Client: The target is an archaeal adenosylmethionine decarboxylase: MNGQHFILDAVCGTEERAKLDDEKLMQKVLSELPDVIKMNKLAAPFIVRGAEHNPGLTGVAIIETSNIVLHTFTETGKFSLDIFSVRQIDEEKVLEYMREKFNFKILRRNMFERL

The starting antibody Fv, numbered sequentially along each chain: VH: QVQLPESGPRLVKPSETLSLTCSVSGESINNKYGRNTWIRQHPGKGLEWIGNIYHKGVTLYSPSLKTRLTISIDTSKNQFYLRLNSATAADTAVYYCARRSSSSSSSSSGDQGLRVWGQGTTVTVSS VL: DIVMTQSPLSLPVTPGEPASISCRSSQSDDDDDYFIYVDWYLQKPGQSPQLLIYLVSKRASGVPDRFSGSGSGTYFTLKISRVEAEDVGVYYCMQISFDGSTFGQGTKVEIK

Computed backbone of the complex, before any changes:
Amino acid sequence: MNGQHFILDAVCGTEERAKLDDEKLMQKVLSELPDVIKMNKLAAPFIVRGAEHNPGLTGVAIIETSNIVLHTFTETGKFSLDIFSVRQIDEEKVLEYMREKFNFKILRRNMFERL
Amino acid sequence: QVQLPESGPRLVKPSETLSLTCSVSGESINNKYGRNTWIRQHPGKGLEWIGNIYHKGVTLYSPSLKTRLTISIDTSKNQFYLRLNSATAADTAVYYCARRSSSSSSSSSGDQGLRVWGQGTTVTVSS
Amino acid sequence: DIVMTQSPLSLPVTPGEPASISCRSSQSDDDDDYFIYVDWYLQKPGQSPQLLIYLVSKRASGVPDRFSGSGSGTYFTLKISRVEAEDVGVYYCMQISFDGSTFGQGTKVEIK
């Protein structure tokens, strides 16, 4: 049984920056991504707003033996998505979902074997 | 009811600056989902996008106008502005301001279209 | 620099019949994964433009369901299932990309 860690770094256009500061949208994304990767949620997503000198949101989905973390950076229009799973991650389904919610250019993406 | 009257001089001499104001009533432009847009239409021609400004002053400009173009915003006056330097007869047009609705998006995706338009103001650049 | 090319430029119609307008975006040599959004606007004679469709396929509030939008990549379509006399005017597509927006040149719809 090999787990995986998916990393996506992206940048949104100016039109999309408001979405990166939207707590309700982040809650929706972190509530729905566990279903996309076929994992059971253990709790509601936990979302925190950054300090004034580092504006953006950080959210965590806590799922069975796994997690999803999303950071947004509202001044640069960037976001970082981390998915750690004890199972194989369907990268294409994750990308398809993220493209449905955000319009972005990919800066980096990687899949690492874990465990 | 949201309204976006455009105002400013209707006659501009060549080489002078074309300046317009969009006054927004019925909603606040201090909204992160707002898009404040200038568009023009030359006589007998189609629509031309000029540029956008967002509530914190970030701008996007048409590449063909960028070197002469300044768009600015004053959220305390609920207004945004167009300045086009070094006007020529080719700048004669009807000028519109338009806005994406600032309705809150509880579903988080927000309305992306220009739902509200001004009535347009004709600016003539002539000697 | 995205150019939007509409087809046809002139569309005479008979009330009750369907109509279709297409809009094609140019492609840059620098491909990226950024999705282009498309809006559709109608400018009726003597009026300011009005929004019909946003995000390629979503109808704006108050727009009749006879209007629909579709498309992906570089090719986008506005359809009117049954044209009515009040639908006359000039239709514009507008793309929204990373760097800005561009209108198509317009399609004039008029009653035969």
């Amino acid at each position: 049984m090999n787990g995986q860690h998916f990393i996506l770094d992206a940048v949104c256009g100016t039109e999309e920056r408001a979405k990166l500061d939207d707590e309700k949208l982040m809650q929706k994304v972190l509530s729905e991504l566990p279903d996309v990767i076929k994992m059971n949620k253990l709790a509601a997503p936990f979302i925190v707003r950054g300090a004034e000198h580092n504006p953006g949101l950080t959210g965590v989905a806590i799922i069975e033996t796994s997690n999803i973390v999303l950071h947004t950076f509202t001044e640069t229009g960037k976001f970082s998505l981390d998915i750690f799973s004890v199972r194989q991650i369907d990268e294409e389904k994750v990308l398809e979902y993220m493209r449905e919610k955000f319009n972005f250019k990919i800066l980096r993406r990687n899949m690492f074997e874990r465990l | 009811q949201v309204q976006l009257p455009e105002s400013g001089p209707r006659l501009v001499k060549p080489s002078e600056t074309l300046s317009l104001t969009c006054s927004v009533s019925g909603e606040s432009i201090n909204n992160k989902y707002g898009r404040n847009t200038w568009i023009r239409q030359h006589p007998g021609k189609g629509l031309e996008w000029i540029g956008n400004i967002y509530h914190k002053g970030v701008t996007l400009y048409s590449p063909s106008l960028k070197t002469r173009l300044t768009i600015s915003i004053d959220t305390s006056k609920n207004q945004f502005y167009l300045r086009l330097n070094s006007a020529t007869a080719a700048d004669t047009a009807v000028y519109y301001c338009a806005r994406r609705s600032s309705s809150s998006s509880s579903s988080s995706s927000g309305d992306q279209g220009l739902r509200v338009w001004g009535q347009g103001t004709t600016v003539t650049v002539s000697s | 620099d995205i150019v939007m090319t509409q087809s046809p430029l002139s569309l005479p119609v008979t009330p009750g019949e369907p109509a279709s307008i297409s809009c094609r975006s140019s492609q840059s040599d620098d491909d990226d994964d950024y999705f282009i959004y498309v809006d559709w606007y109608l400018q009726k004679p003597g009026q300011s433009p009005q929004l019909l469709i946003y995000l390629v396929s979503k109808r704006a509030s108050g727009v009749p369901d006879r209007f629909s939008g579709s498309g992906s990549g570089t090719y986008f379509t506005l359809k009117i299932s049954r044209v009515e006399a009040e639908d006359v005017g000039v239709y514009y597509c507008m793309q929204i990309s990373f760097d800005g927006s561009t209108f198509g040149q317009g399609t004039k719809v008029e009653i035969k």

Everything said here about binding comes from computed structures, not from measurements.

What does VH H55->Y / VL F35->Y do?

Consultant: It is predicted to be very helpful and becomes the working design. VL Y35 keeps the phenylalanine's backbone hydrogen bond to target N103 and adds packing against target R99. Neither residue at VH 55 makes steady contact. Nearby, VL D31 and D32 gain hydrogen bonds to target R99 and I106, though VH K32 loses its bond to target D21. A better-seated VL loop may explain the gain, but neither mutation is tested alone.

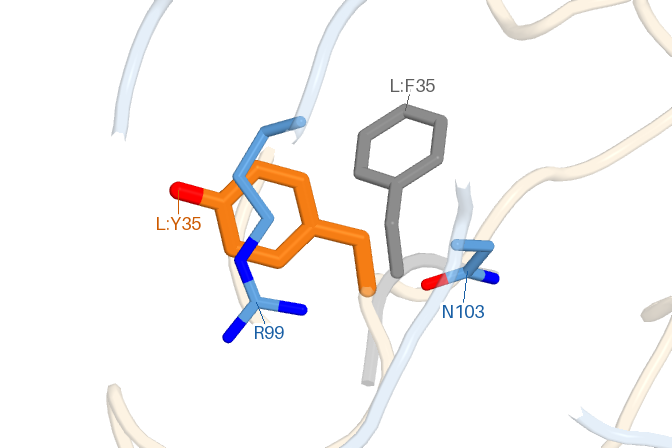
VL F35->Y beside target R99 and N103, with the old side chain gray, the new one orange and target residues blue. Throughout, dashed lines are the polar contacts of just the one model drawn; the text follows the consensus of the predictions, so the two can differ.

Client: How about VH G110->S / VL Y34->V?

Consultant: This is expected to hurt badly, leaving no reliable model of the complex. VH G110 has no steady contact, whereas VL Y34 lies against target N103, F104 and K105. Valine probably cannot cover the same stretch as an aromatic ring.

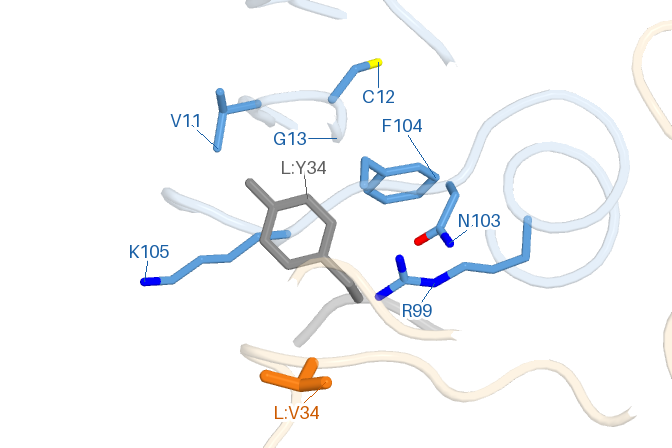
VL Y34->V with target V11 to G13, R99 and N103 to K105.

Client: And VH D111->R / VL Y34->V?

Consultant: Again the pair is predicted to be very harmful, with no dependable binding position. VH D111 sits near the like charge of target E15, so replacing it looks chemically reasonable. The mutation shared with the previous variant, VL Y34->V, is the stronger suspect.

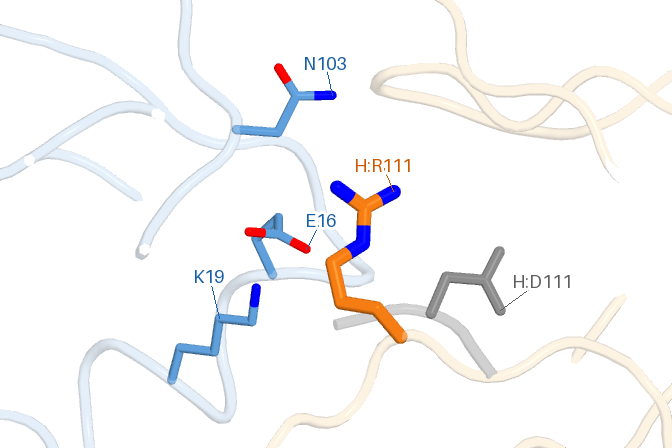
VH D111->R laid onto the earlier design's pose, near target E16, K19 and N103.

Client: What happens with VH Y33->F / VH S105->T / VL Y37->R?

Consultant: Expect it to hurt greatly; the antibody cannot be placed with confidence. VH Y33 packs against target A18 and K19 and hydrogen-bonds to D22, which takes the hydroxyl that phenylalanine lacks. VL Y37 rests on target N103, while VH S105 only grazes the target. Either tyrosine could account for the loss.

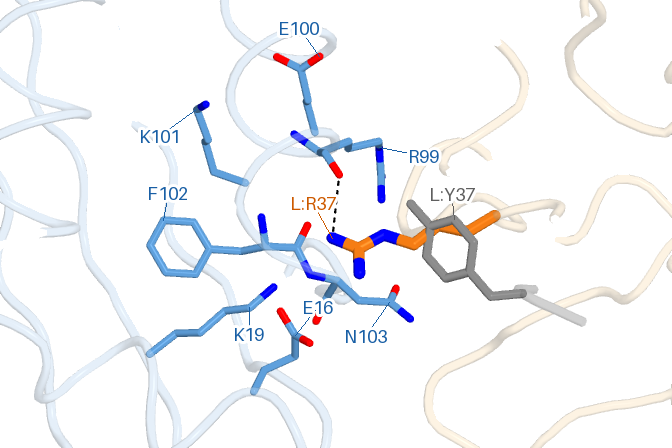
VL Y37->R with target E16, K19 and R99 to N103.

Client: What of VH K32->F / VH S108->L / VL F98->I?

Consultant: That is predicted to be very harmful, and no convincing complex emerges. VH K32 lies against target A18 and D22, where phenylalanine would remove a positive charge beside an acid. VL F98 covers target C12 and G13, which may suit a flat ring better than a branched chain. VH S108 has little contact to lose.

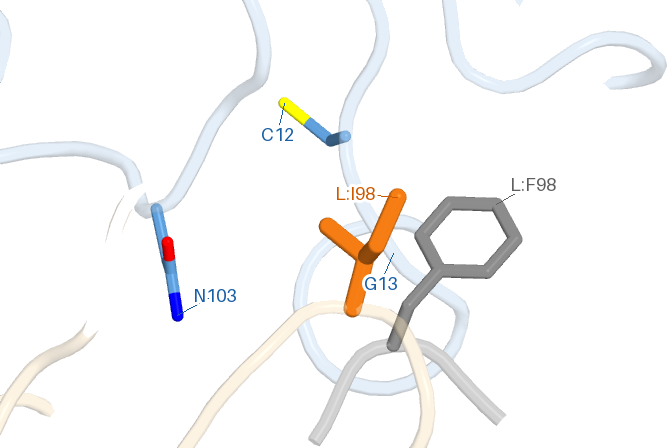
VL F98->I near target C12, G13 and N103.

Client: How does VH K32->R / VH G110->S / VH D111->R fare?

Consultant: It is expected to help, and becomes the working design. VH R32 keeps lysine's packing and adds a salt bridge and a hydrogen bond to target D21, the latter to its backbone. VH R111 replaces repulsion from target E15 with a salt bridge to E16. VH S110 merely brushes the surface.

The antibody also shifts, pairing VH K56 with target D21 and VL D33 with target R99, while VL D32 lets go of target I106. Better charge matching plausibly outweighs the arginines' proximity to target R49 and K19. Seeing both S110 and R111 accepted here strengthens the case against VL Y34->V.

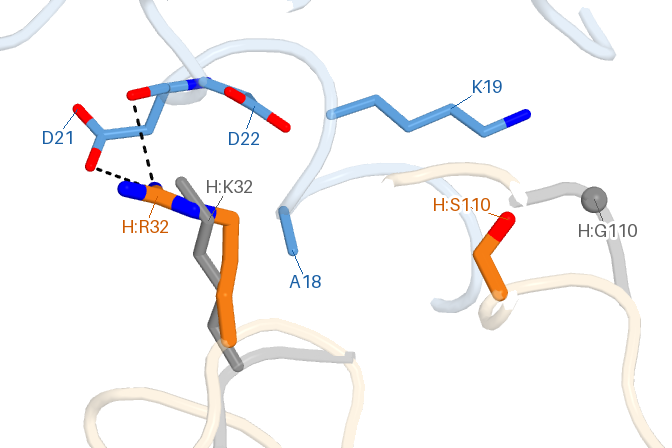
VH K32->R / VH G110->S with target A18, K19, D21 and D22.

Client: What about VH R32->K / VH L60->K / VH R111->G / VL Y37->V?

Consultant: Together they are predicted to be very harmful, and the binding position becomes uncertain. They remove the arginines that pair with target D21 and E16, along with the side chains resting on target T14 (VH L60) and N103 (VL Y37). Too much changes to assign blame.

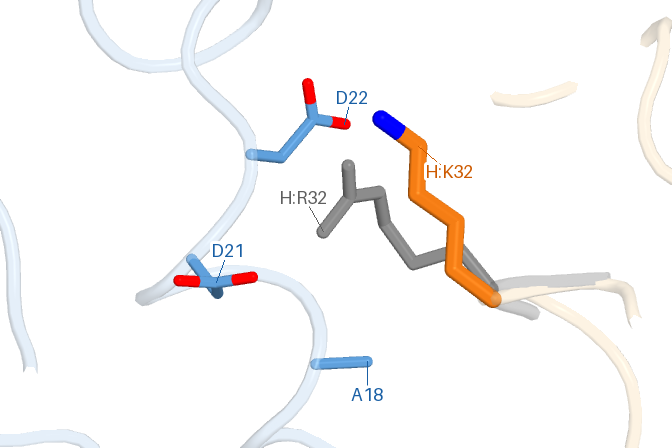
VH R32->K laid onto the earlier design's pose, near target A18, D21 and D22.

Client: And VH Y33->F / VH R111->L / VL D32->G?

Consultant: This variant is expected to hurt severely, with no trustworthy complex. VL D32 only skims target R99. The likelier costs are the VH Y33 hydroxyl that bonds to target D22 and the VH R111 charge that meets target E16, since neither replacement offers a polar substitute.

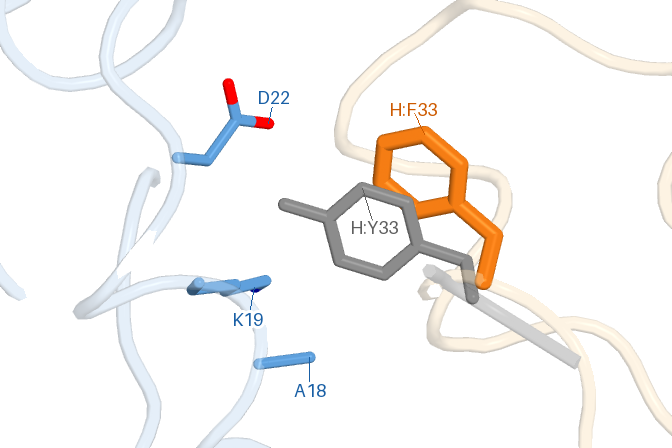
VH Y33->F laid onto the earlier design's pose, beside target A18, K19 and D22.

Client: What comes of VH N30->D / VH V58->L / VH S107->N / VL D33->N?

Consultant: The set is predicted to be helpful and is carried forward as the working design. The longer VH L58 packs against target T14 and R17, which valine hardly reaches. VH N107 exchanges serine's packing on target L25 for a hydrogen bond to the backbone of E100. VL N33 gives up the salt bridge to target R99 and packing on K105, but hydrogen-bonds to R99 through both side chain and backbone. VH 30 has no steady contact either way.

Elsewhere, VH Y55 settles on target A18, VH S105 on L25, and VL F98 forms a backbone-to-backbone bond with target T14. The gain may be spread across these contacts.

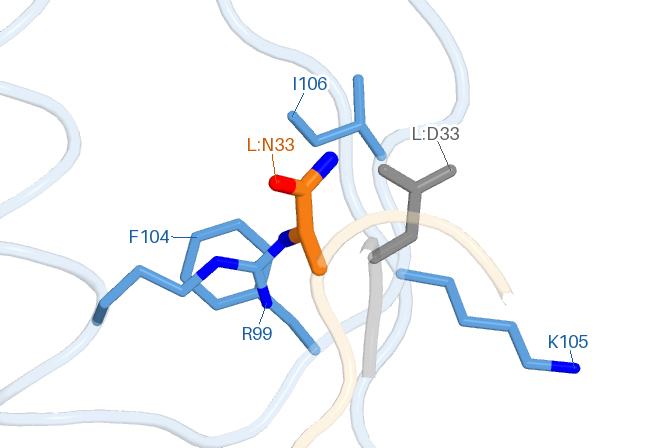
VL D33->N with target R99, F104, K105 and I106.

Client: What does VH Y54->Q / VH Y55->V do?

Consultant: It is expected to hurt a great deal, and the complex is no longer confidently modelled. VH Y54 packs against target T14 and E15 and hydrogen-bonds to E15, while VH Y55 covers target A18. Glutamine can hydrogen-bond, but neither replacement supplies a ring to lie against this helix.

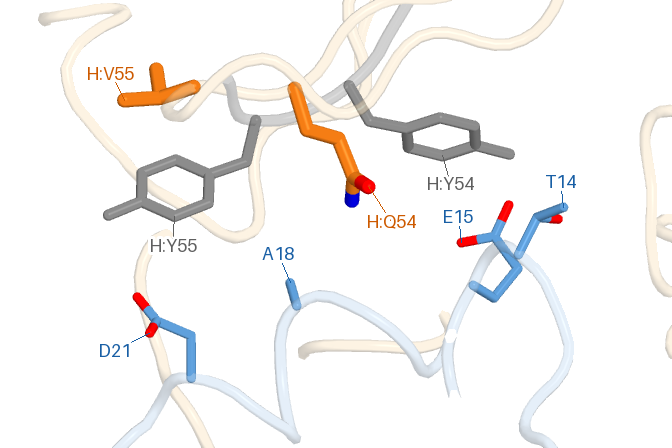
VH Y54->Q / VH Y55->V beside target T14, E15, A18 and D21.

Client: How about VH R111->Y / VL N33->D / VL I96->T?

Consultant: That combination is predicted to be very harmful. VH Y111 packs on target E15 but loses the salt bridge to E16. VL D33 regains its salt bridge to target R99, and VL T96 touches E15 as isoleucine does. The bonds from VH N107 to target E100 and VL F98 to target T14 disappear, and new ones elsewhere apparently fail to compensate.

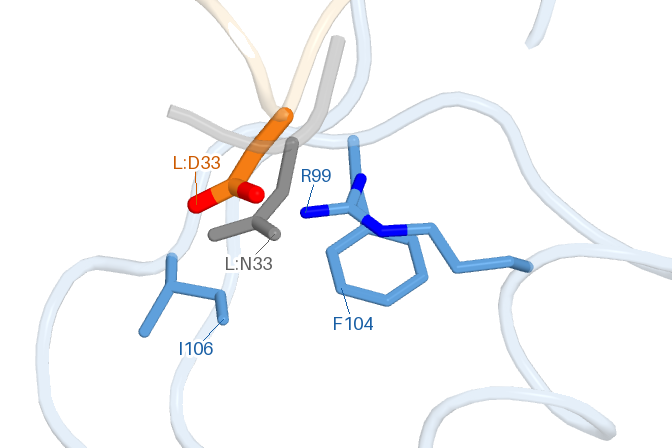
VL N33->D near target R99, F104 and I106.

Client: And VH L58->W / VH S105->A / VL Y37->K?

Consultant: These are expected to hurt, though less severely. VH W58 keeps target R17 but moves from T14 to A18, and VH A105 loses target L25. VL 37 makes only glancing contact before and after. The bonds to the target's E100 and T14 backbones vanish again, perhaps because the bulky tryptophan changes the seating.

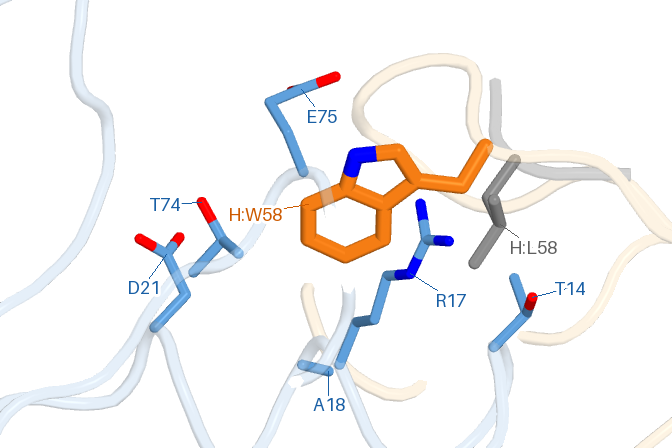
VH L58->W with target T14, R17, A18, D21, T74 and E75.

Client: What about VH Y54->W / VH S105->M / VH N107->H?

Consultant: The variant is predicted to be very harmful. VH W54 still packs on target T14 and E15 but loses the hydrogen bond to E15, although VH N52 gains one. VH H107 abandons the target's E100 backbone for L25, which VH M105 no longer contacts. VH Y55 also leaves target A18. Larger side chains seem a poor trade for these well-placed polar groups.

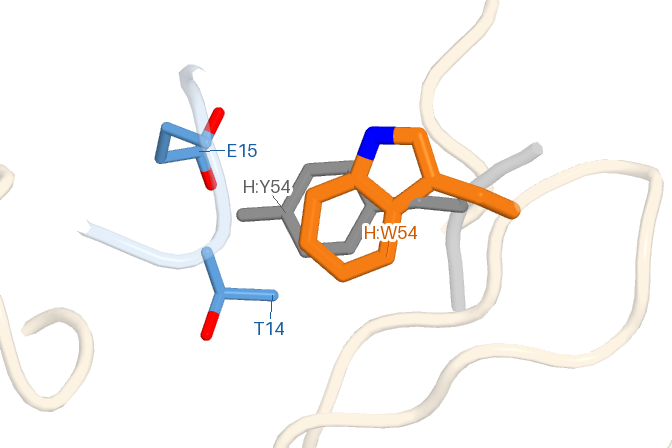
VH Y54->W beside target T14 and E15.

Client: How does VH R32->N / VH R100->K do?

Consultant: It is expected to hurt. The short, neutral VH N32 loses target D21 and D22 and just grazes A18. VH K100 keeps its charge yet loses the salt bridge to target E15, suggesting that arginine's reach and shape matter. VL I96 also comes away from target E15, and VL F98 loses its bond to T14.

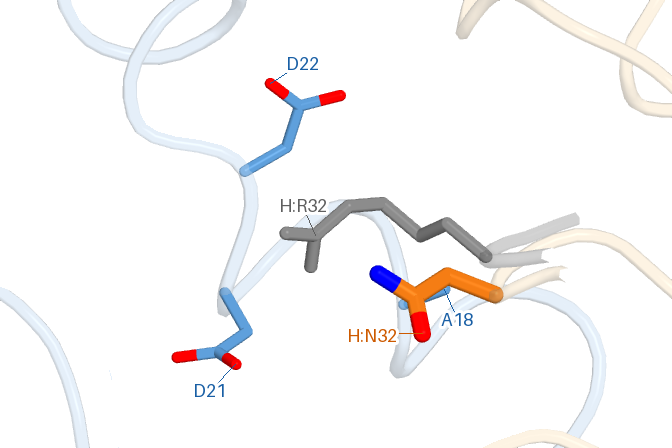
VH R32->N near target A18, D21 and D22.

Client: What of VH Y33->I / VL Y37->N?

Consultant: This pair is predicted to be very harmful, yielding no reliable placement. Isoleucine lacks both the ring that VH Y33 lays on target A18 and K19 and the hydroxyl for D22. VL Y37 only brushes the target in the working design, so VH 33 is the likelier cause, though not a proven one.

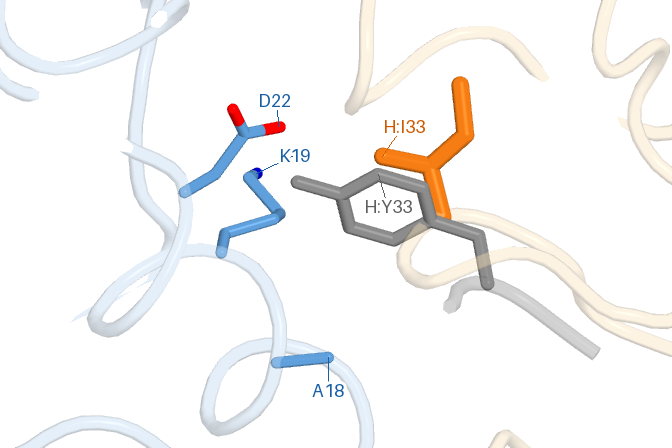
VH Y33->I with target A18, K19 and D22.

Client: And VH R32->K / VL F98->I?

Consultant: Despite looking conservative, they are expected to hurt badly. VH K32 keeps the hydrogen bond to target D21's backbone but loses the salt bridge. VL I98 retains target C12 and G13 but loses V11, K105 and the bond to T14. Contacts with target L25, E100 and N103 also drop away, suggesting a wider loosening.

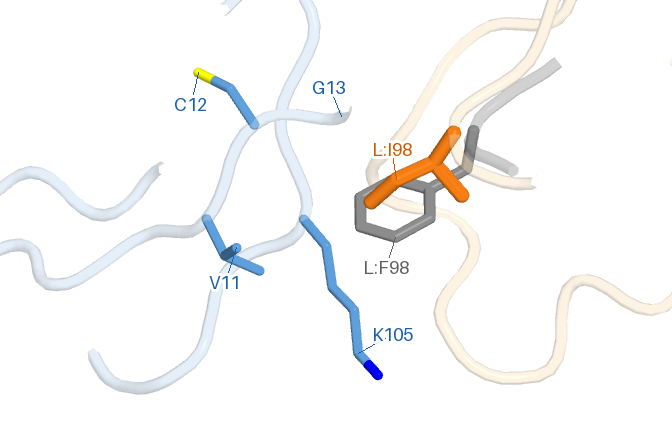
VL F98->I beside target V11, C12, G13 and K105.

Client: What happens with VH Y33->I / VH S110->F / VL Y35->H?

Consultant: It is predicted to be harmful. VH I33 makes no steady contact, while VH F110 packs against target E16, A18 and K19, far more than serine does. That ring may partly replace the missing tyrosine, but nothing bonds to D22 in its place. VL H35 keeps the backbone bond to target N103, and VL F98 loses target C12 and T14.

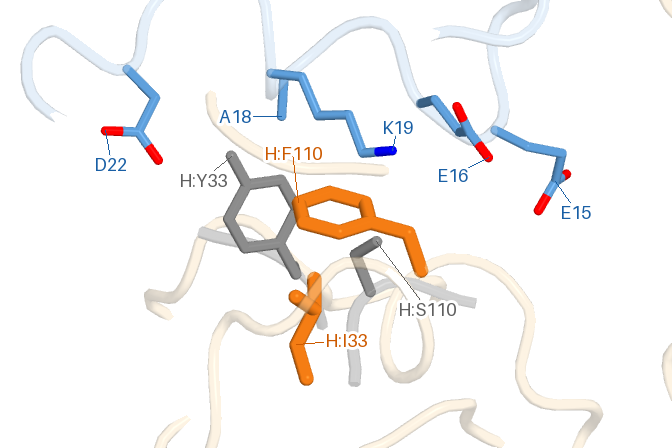
VH S110->F / VH Y33->I with target E15, E16, A18, K19 and D22.

Client: Which design is best overall?

Consultant: The working design, with VH N30->D / K32->R / H55->Y / V58->L / S107->N / G110->S / D111->R and VL D33->N / F35->Y. It is predicted to bind far better than the start, with a confidently modelled interface: VH: QVQLPESGPRLVKPSETLSLTCSVSGESIDNRYGRNTWIRQHPGKGLEWIGNIYYKGLTLYSPSLKTRLTISIDTSKNQFYLRLNSATAADTAVYYCARRSSSSSSNSSSRQGLRVWGQGTTVTVSS VL: DIVMTQSPLSLPVTPGEPASISCRSSQSDDDDNYYIYVDWYLQKPGQSPQLLIYLVSKRASGVPDRFSGSGSGTYFTLKISRVEAEDVGVYYCMQISFDGSTFGQGTKVEIK

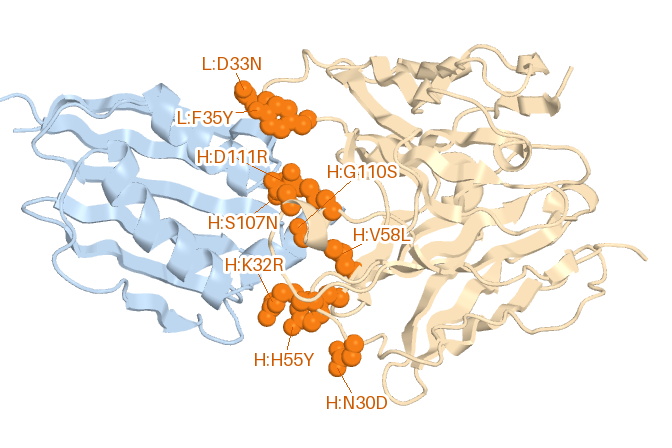
The whole final complex, with the target pale blue, the binder pale orange and side chains that differ from the start as orange spheres.

Client: So what does this target want from a binder?

Consultant: The predictions favor positive charges facing its acids: VH R35 and R100 for E15, VH R111 for E16, and VH R32 and K56 for D21. They favor tyrosines at VH 33 and 54, which both pack and hydrogen-bond, to target D22 and E15 respectively. Leucines at VH 58 and 60 suit target T14.

Aromatic rings at VL 34 and 98 cover the target's V11 to G13 and N103 to K105 stretches. Asparagines at VH 107 and VL 33 supply hydrogen bonds to target E100 and R99.

The predictions disfavor shrinking those rings, dropping the tyrosine hydroxyls, replacing the arginines (even with lysine at VH 32 or 100), and putting tryptophan at VH 54 or 58. Because every variant combines mutations, each single-position preference remains an inference.